# Editing a nanobody against a DUF1638 protein

The target is a bacterial DUF1638 domain-containing protein.

Target sequence: MLRLKVIACDVLRREISYLSSRSPCYVDTTFLPQGLHENPDKLRAFLAEEIEKANGSFPYQLFEKKISYDYIILAYGLCDNSIVGLKSLNIPLAVPKAHDCITMILGSKERYTELFNEYPGTFWYSRGWIERSLQPGKERYEITYKSYVDKYGDDNAEYLMEMEQGWFKSYNRAFFINWECLGNSDFYRSFTKESADYLKWNFSEEQGSPSLLEKMLKGEFNESEVLIVPPGKAIAPSFDTEIIRQE

Starting nanobody: DVQLVESGGGLVNPGGSLRLSCAASGRISERTITGWFRQAPGKEREFVVAINGLGNTVDAVSLEGRFTISRDNAKNTVYLQINSLRPEDTAVYYCASKEIPLSLGSPDDVPEFYWGQGTLVTVSS

Modelled complex:
């Protein structure tokens, strides 16, 4: 039985928890707060700390023998180079060849590229993003506005909101990625549709594939989809269709 | 972390013009708002003008179009052109920059501006 340590963004909680419960492996997961990818240095520091902890010992030592993880799974994409330079002292890393969490939820970097090229003005919605962040929509508008009023005053807030709304016009589509197996799809679909209506965006939905994450949580690492980083080697961008490499 | 360095402040006669510069030390994306605020003695900072990474601008209506922002992406620099200067335009002018987040975790996570040190503009009477 493989022993896997997963380090993931909290927006993947439902997907990873579902797949972990169905894995034949021993799976421990640490979820980090969403939004860290927008601060690459901070995300890298959090990830480095969790990797170091995992290199210690298996936390459930009920035996006289020391037990360690077989792999550390970084359920993170390249994320604006946030994972670049990460390495593990003793335990190999398994890292999806993905630009971000959207690729992992879709289950295919090829499908991500197709959709990105076909619909360049897409804003992605998923269960985790809806639950753990303020997606574009009425609530986000109101909370942002109140924050600007509190910090900068009424007059300044109006100008800042005008700037922010100008940026949202660069998008035209709210795109829900669903995993039907997680249940309660109507709630998240309705949320996404309501956000699209509020923003005057188109609505789209696609079934994601659990295949990439499922294989990773089973310890099945396909070279075309997953990078194995040996102890002492670091993650680097590859600047091609492979997205990342080890060095 | 973004660092902002303003330059171009000084003493100007009424009716004159002045051009301020703000050099940024970070990546500018379409989600980046860069702009100018000013603070006169004893007053709150007030919005003057801003530009986003798409080139859209917003300027304070009370300034009657006398303040124009522009961006030179190659130099990672924004400029503030101030025309028809009046004594009431005397203030410390601050460059400021922030990102519009793709995702927002909580109300407390609304990004704050990074601020420059400010540059003084004095319009003589």
């Amino acid at each position: 039985m493989l022993r896997l340590k997963v380090i993931a963004c909290d927006v993947l909680r439902r997907e990873i928890s579902y797949l972990s419960s169905r894995s034949p492996c021993y799976v421990d997961t640490t979820f980090l707060p969403q939004g860290l990818h927008e601060n690459p240095d901070k995300l890298r520091a959090f990830l480095a700390e969790e990797i170091e902890k995992a290199n210690g010992s298996f936390p459930y030592q009920l035996f006289e023998k020391k037990i360690s993880y077989d792999y550390i799974i970084l359920a993170y994409g390249l994320c604006d180079n946030s994972i670049v330079g990460l390495k593990s002292l003793n335990i190999p890393l398994a890292v999806p060849k993905a630009h971000d969490c959207i690729t992992m939820i879709l289950g295919s970097k090829e499908r991500y590229t197709e959709l990105f090229n076909e619909y360049p003005g897409t804003f992605w919605y998923s269960r985790g993003w809806i639950e753990r962040s303020l997606q574009p929509g009425k609530e986000r508008y109101e909370i942002t506005y109140k924050s600007y009023v509190d910090k900068y005053g009424d007059d300044n807030a109006e100008y800042l909101m005008e700037m922010e709304q100008g940026w949202f016009k660069s998008y035209n589509r709210a795109f829900f990625i669903n995993w039907e197996c997680l249940g309660n799809s109507d709630f998240y679909r309705s949320f996404t549709k309501e956000s699209a209506d509020y923003l005057k965006w188109n609505f789209s939905e696609e079934q994601g594939s659990p295949s990439l994450l499922e294989k990773m949580l089973k310890g099945e690492f396909n070279e075309s989809e997953v990078l194995i980083v040996p102890p002492g080697k670091a993650i680097a961008p590859s600047f091609d269709t492979e997205i990342i490499r080890q060095e | 972390d973004v660092q902002l360095v303003e330059s171009g402040g000084g003493l100007v006669n009424p009716g004159g013009s002045l051009r301020l510069s703000c050099a940024a030390s970070g990546r500018i994306s379409e989600r980046t708002i860069t702009g100018w605020f000013r603070q006169a003695p004893g007053k709150e900072r007030e919005f003057v003008v801003a530009i986003n990474g798409l080139g859209n601008t917003v300027d304070a209506v009370s300034l009657e179009g006398r303040f124009t922002i522009s961006r030179d992406n190659a130099k990672n620099t924004v400029y503030l052109q101030i025309n028809s200067l009046r004594p009431e335009d005397t203030a410390v002018y601050y460059c400021a920059s922030k990102e519009i987040p793709l995702s927002l975790g909580s109300p407390d996570d609304v990004p704050e501006f990074y601020w420059g040190q400010g540059t003084l503009v004095t319009v003589s009477s």

Every structure here, and every gain or loss in binding, is a computational estimate rather than a measurement.

## CDR3 around target Q34 and L134

Round 1 makes E30D/L104P/G105S in the nanobody (numbered sequentially along the chain), and the result is predicted to bind more tightly. G105 only grazes the target, whereas serine hydrogen bonds to the side chain and backbone of target Q34. P104 keeps leucine's backbone hydrogen bond with target L134 and its packing against L134 and R140, and may stiffen the loop. Binder position 30 remains peripheral. All three edits carry forward.

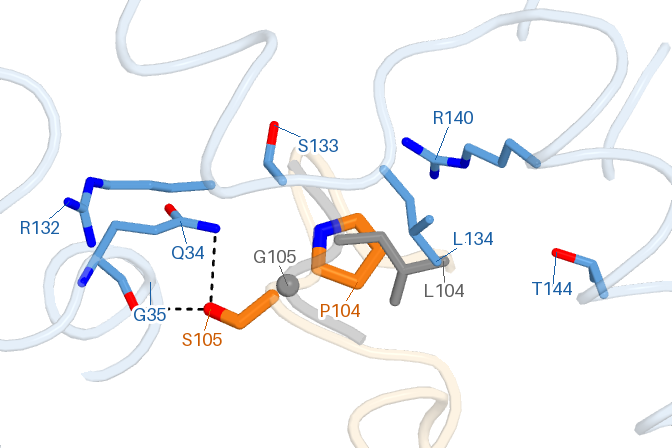
L104P/G105S near target Q34, L134 and R140, with old side chains gray, new ones orange and target residues blue. The close-ups each come from a single predicted structure, whose polar contacts are dashed; the description keeps to bonds found in a majority of the models.

Round 2, P101Q/S105R/E112D, is expected to hurt. R105 rests against target Q34 without serine's hydrogen bonds. The shorter D112 loses the salt bridge to target K151, though it hydrogen bonds to Y152. Q101 keeps the backbone bond to target R140 and adds packing on E38, apparently too little to compensate. The edits are dropped.

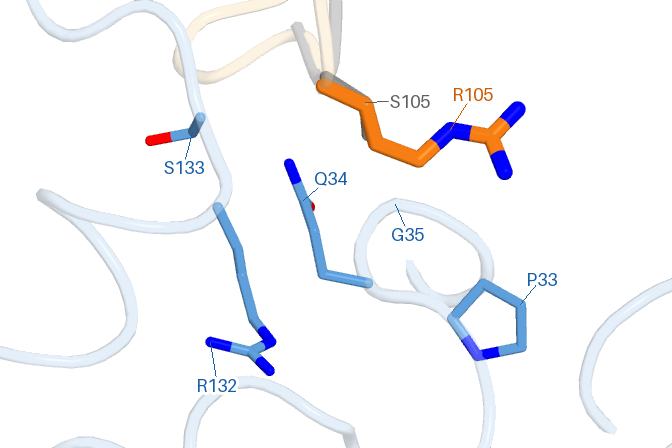
S105R beside target Q34, R132 and S133.

In round 3, A50G/I100E/S105F is expected to give a much weaker binder. G50 gives up packing on target M163, and E100 no longer packs on target E164, possibly through charge repulsion. F105 trades the hydrogen bonds to target Q34 for contacts with L134 and R140. The whole pose shifts, making the cause hard to assign, and the round 1 design stays.

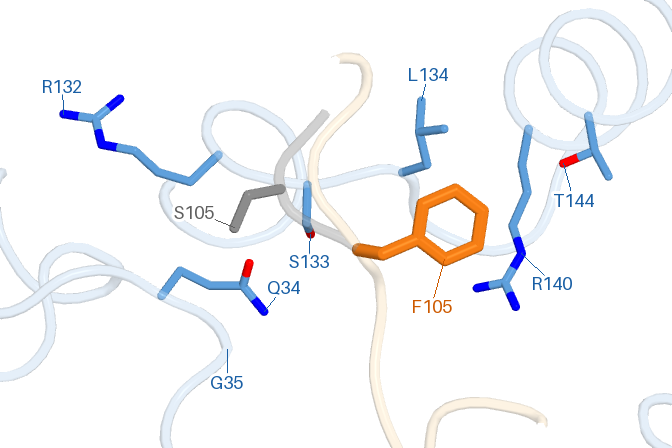
S105F among target Q34, L134 and R140.

Round 4 tries N56V/S105Y/S106M, which is predicted to bind far more weakly and is discarded. The variant cannot be placed reliably on the target, so there are no new contacts to read. Binder N56 and S106 had little contact to lose, which makes replacing the small, hydrogen-bonding S105 with tyrosine a plausible but unproven cause.

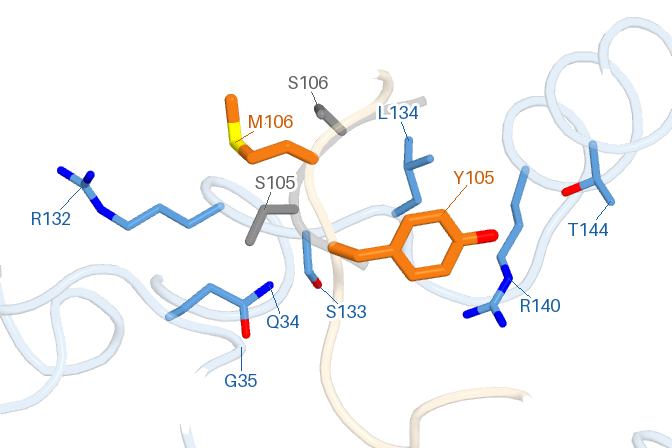
S105Y/S106M laid onto the earlier design's pose, near target Q34, R132 and L134.

## The helical face around target M163 and the neighboring loops

Round 5's A50D/S103K/F113I is expected to hurt badly and is also dropped. Again no dependable pose emerges. Beforehand, A50 sits against target M163, S103 against target W129, and F113 against target Y152 and L160. Putting charges into the first two sites and removing an aromatic ring from the third could each be costly.

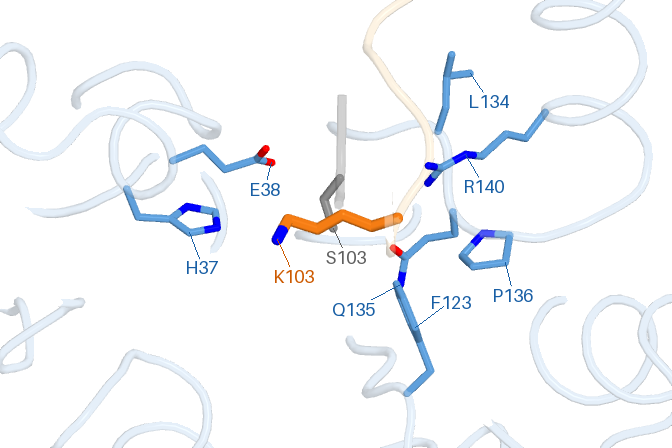
S103K laid onto the earlier design's pose, near target E38, F123 and R140.

With N52I/K98N in round 6, the nanobody is predicted to bind much more weakly. I52 still packs on target M163 and adds G166, but N98 loses lysine's hydrogen bond and packing with target Y148. The pose moves, and framework F47 loses its hold on target N156 and L160. K98 looks like an anchor, although this pair does not isolate it. Neither edit is kept.

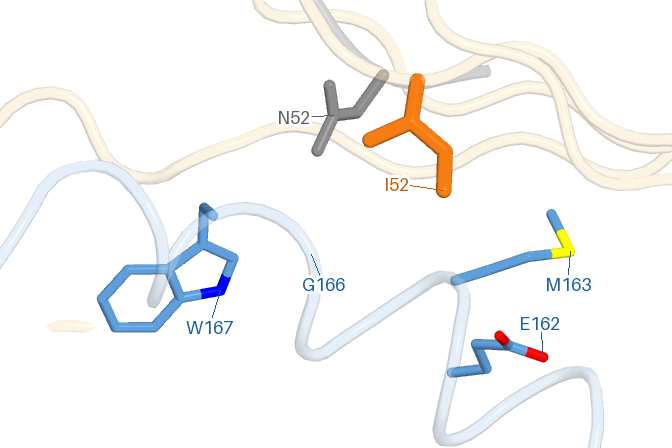
N52I beside target M163, G166 and W167.

Round 7, D30E/P104L/S105R, is expected to be a weaker binder. It amounts to the starting sequence with arginine at 105. As in round 2, R105 replaces hydrogen bonds to target Q34 with simple packing, and here L104 packs on target L134 but not R140. New hydrogen bonds from binder S103 apparently do not make up the difference, so round 1 remains the best design so far.

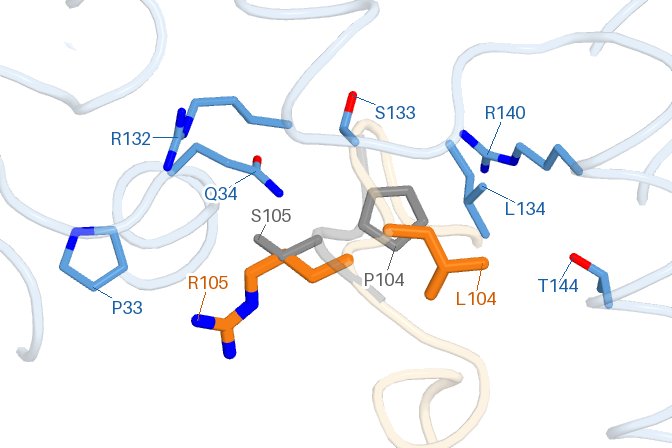
P104L/S105R near target Q34, L134 and R140.

Round 8 introduces P101E/S103D/F113W, which is expected to hurt a great deal. Both new carboxylates land near target E38, suggesting repulsion, and D103 loses serine's packing on target W129. W113 keeps phenylalanine's partners, target Y152 and L160, so the acids are the likelier problem. The set is rejected.

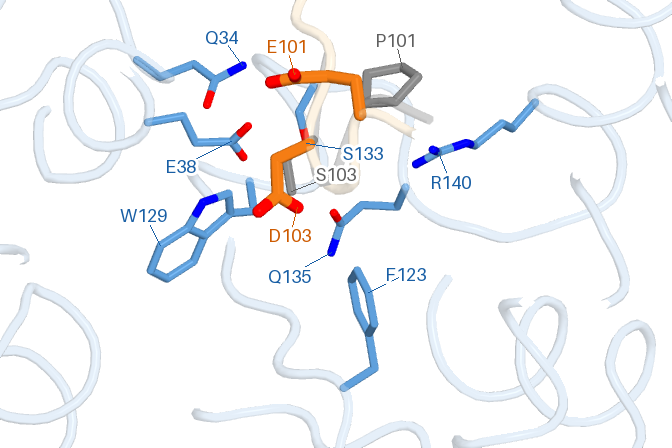
P101E/S103D around target Q34, E38 and W129.

## CDR3 at target I130 to E139, and CDR2 at target G166

In round 9, N56Y/S106R/P107E is predicted to bind more tightly. Where S106 only brushes target L134, arginine hydrogen bonds to the target backbone at I130, E131, R132 and S133, packs along R132 to L134, and forms a salt bridge with E139. Its long, positive side chain suits a site offering backbone carbonyls and an acid. E107 exchanges proline's packing on target I143 for a salt bridge with R132, and Y56 settles on target G166. Together these edits make the best design so far.

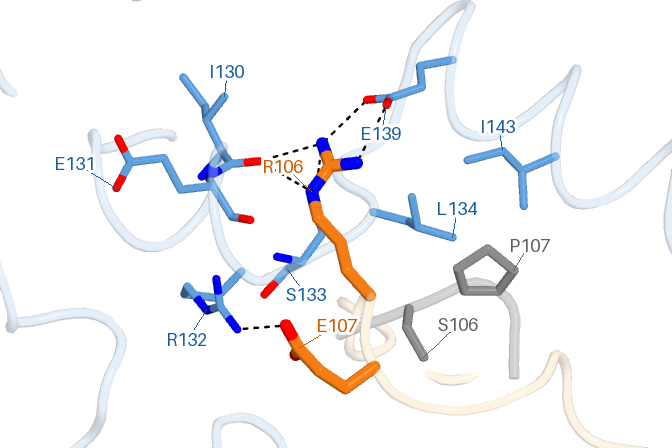
S106R/P107E with target R132, E139 and I143.

Round 10 reverts two positions with P104L/R106S, and the variant is expected to be a weaker binder. L104 makes the same contacts as proline, while S106 loses arginine's whole network, including the salt bridge to target E139. That points to R106, though a change in loop stiffness could contribute. Both P104 and R106 stay.

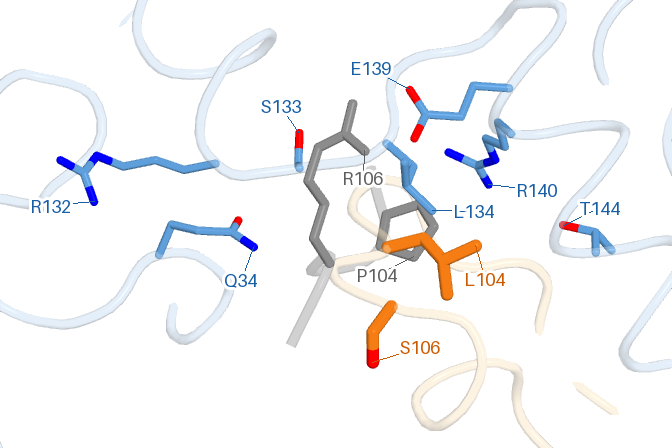
P104L/R106S near target R132, L134 and E139.

Y56W/V110L, in round 11, is expected to help. Tryptophan extends tyrosine's contact with target G166 to M163 and K169, plausibly because a glycine in a helix leaves room for a broad, flat ring. L110 loses valine's packing on target S147 and only skims the surface, so the contacts suggest no benefit there. Both edits carry forward into the new best design so far.

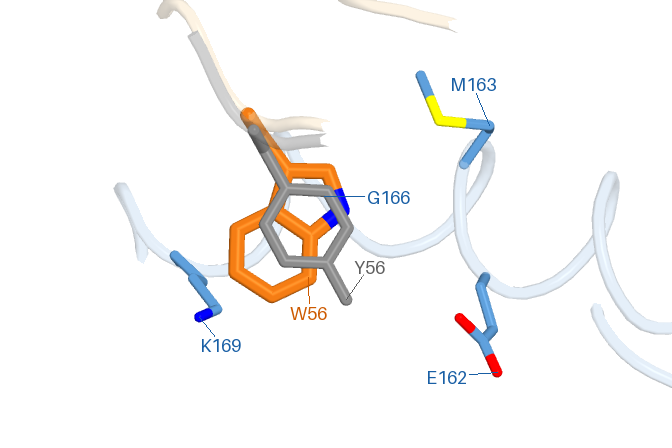
Y56W against target M163, G166 and K169.

## Contacts with target E38, E164 and Y159

Round 12 makes R31E/S103G, which is predicted to bind more weakly. Reversing the charge at CDR1 position 31 removes the salt bridge with target E38 and most of the contact with W167. G103 retains the backbone bond to target Q34 but has no side chain to pack on W129 or hydrogen bond to Q135. Either loss could matter, and neither edit is kept.

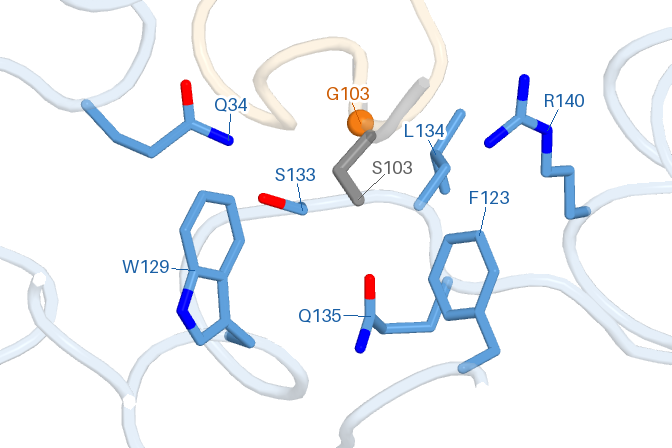
S103G near target Q34, W129 and Q135.

Round 13, K98L/P104L/L110V, is expected to hurt. L98 packs on target Y148 but cannot supply lysine's hydrogen bond to it or the salt bridge to E164. L104 loses packing on target R140. V110 gains contacts with target T144, S147, Y148 and K151, so the cost more likely lies with the other two edits. The round 11 design stands.

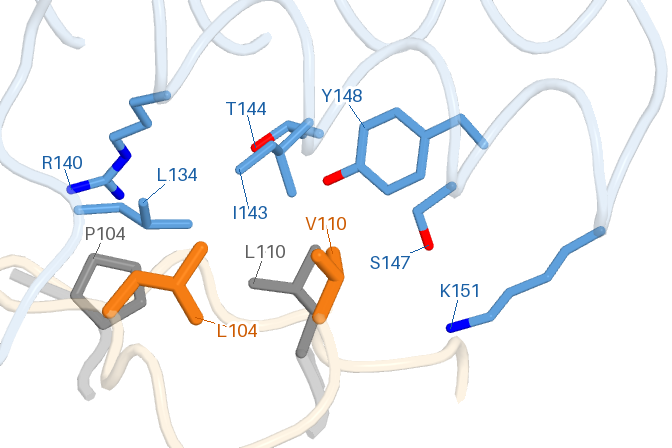
P104L/L110V with target L134, R140, S147 and Y148.

In round 14, A50L/L54I/V58Y is expected to give a weaker binder and is set aside. L50 packs on target L160 instead of M163, and I54 on target G166 instead of W167. Y58 keeps target Y159 but loses E162 and M163. Framework R45 and F47 also lose their backbone hydrogen bonds to target N156, as though the extra bulk disturbs a close fit.

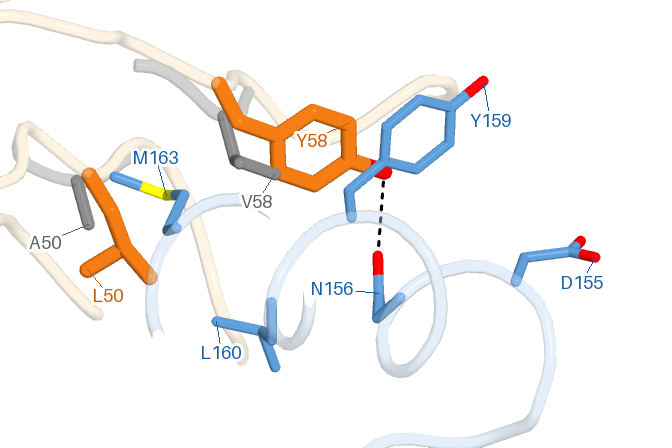
A50L/V58Y near target Y159, L160 and M163, with the old binder laid onto the new pose.

## The whole interface

The best design overall comes from round 11. It carries E30D/N56W/L104P/G105S/S106R/P107E/V110L and is predicted to bind far more tightly than the start.

Final nanobody: DVQLVESGGGLVNPGGSLRLSCAASGRISDRTITGWFRQAPGKEREFVVAINGLGWTVDAVSLEGRFTISRDNAKNTVYLQINSLRPEDTAVYYCASKEIPLSPSREDDLPEFYWGQGTLVTVSS

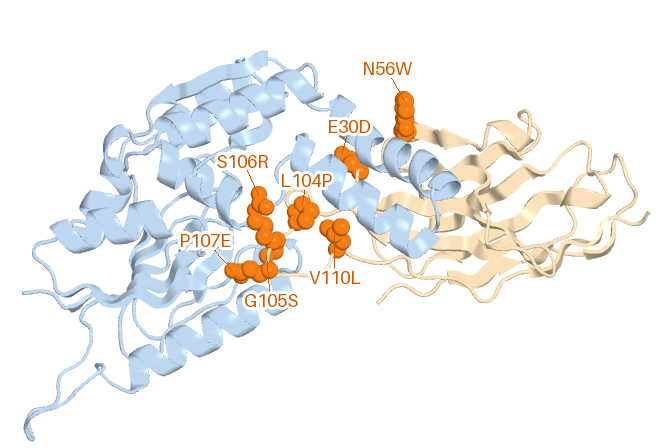
The final complex, with the target pale blue, the binder pale orange and side chains that differ from the start as orange spheres.

Because edits always come in groups, preferences at single positions are inferences. In CDR3, the predictions favor proline at 104 against target L134, serines at 103 and 105 beside target Q34, and arginine at 106 to reach the target backbone and E139. They also favor keeping complementary charges: binder R31 with target E38, binder K98 with target E164, and binder E112 with target K151.

On the helical face, they favor a large aromatic at binder position 56 over target G166, compact hydrophobic residues at 50 and 58 against target M163, and leucine at 54 on target W167. Binder F47 and F113 provide aromatic packing around target L160.

The changes to avoid, by the same predictions, are acids near target E38, bulky side chains at binder position 105, loss of the lysine at 98, and replacing the alanine at 50 with something smaller, larger or charged.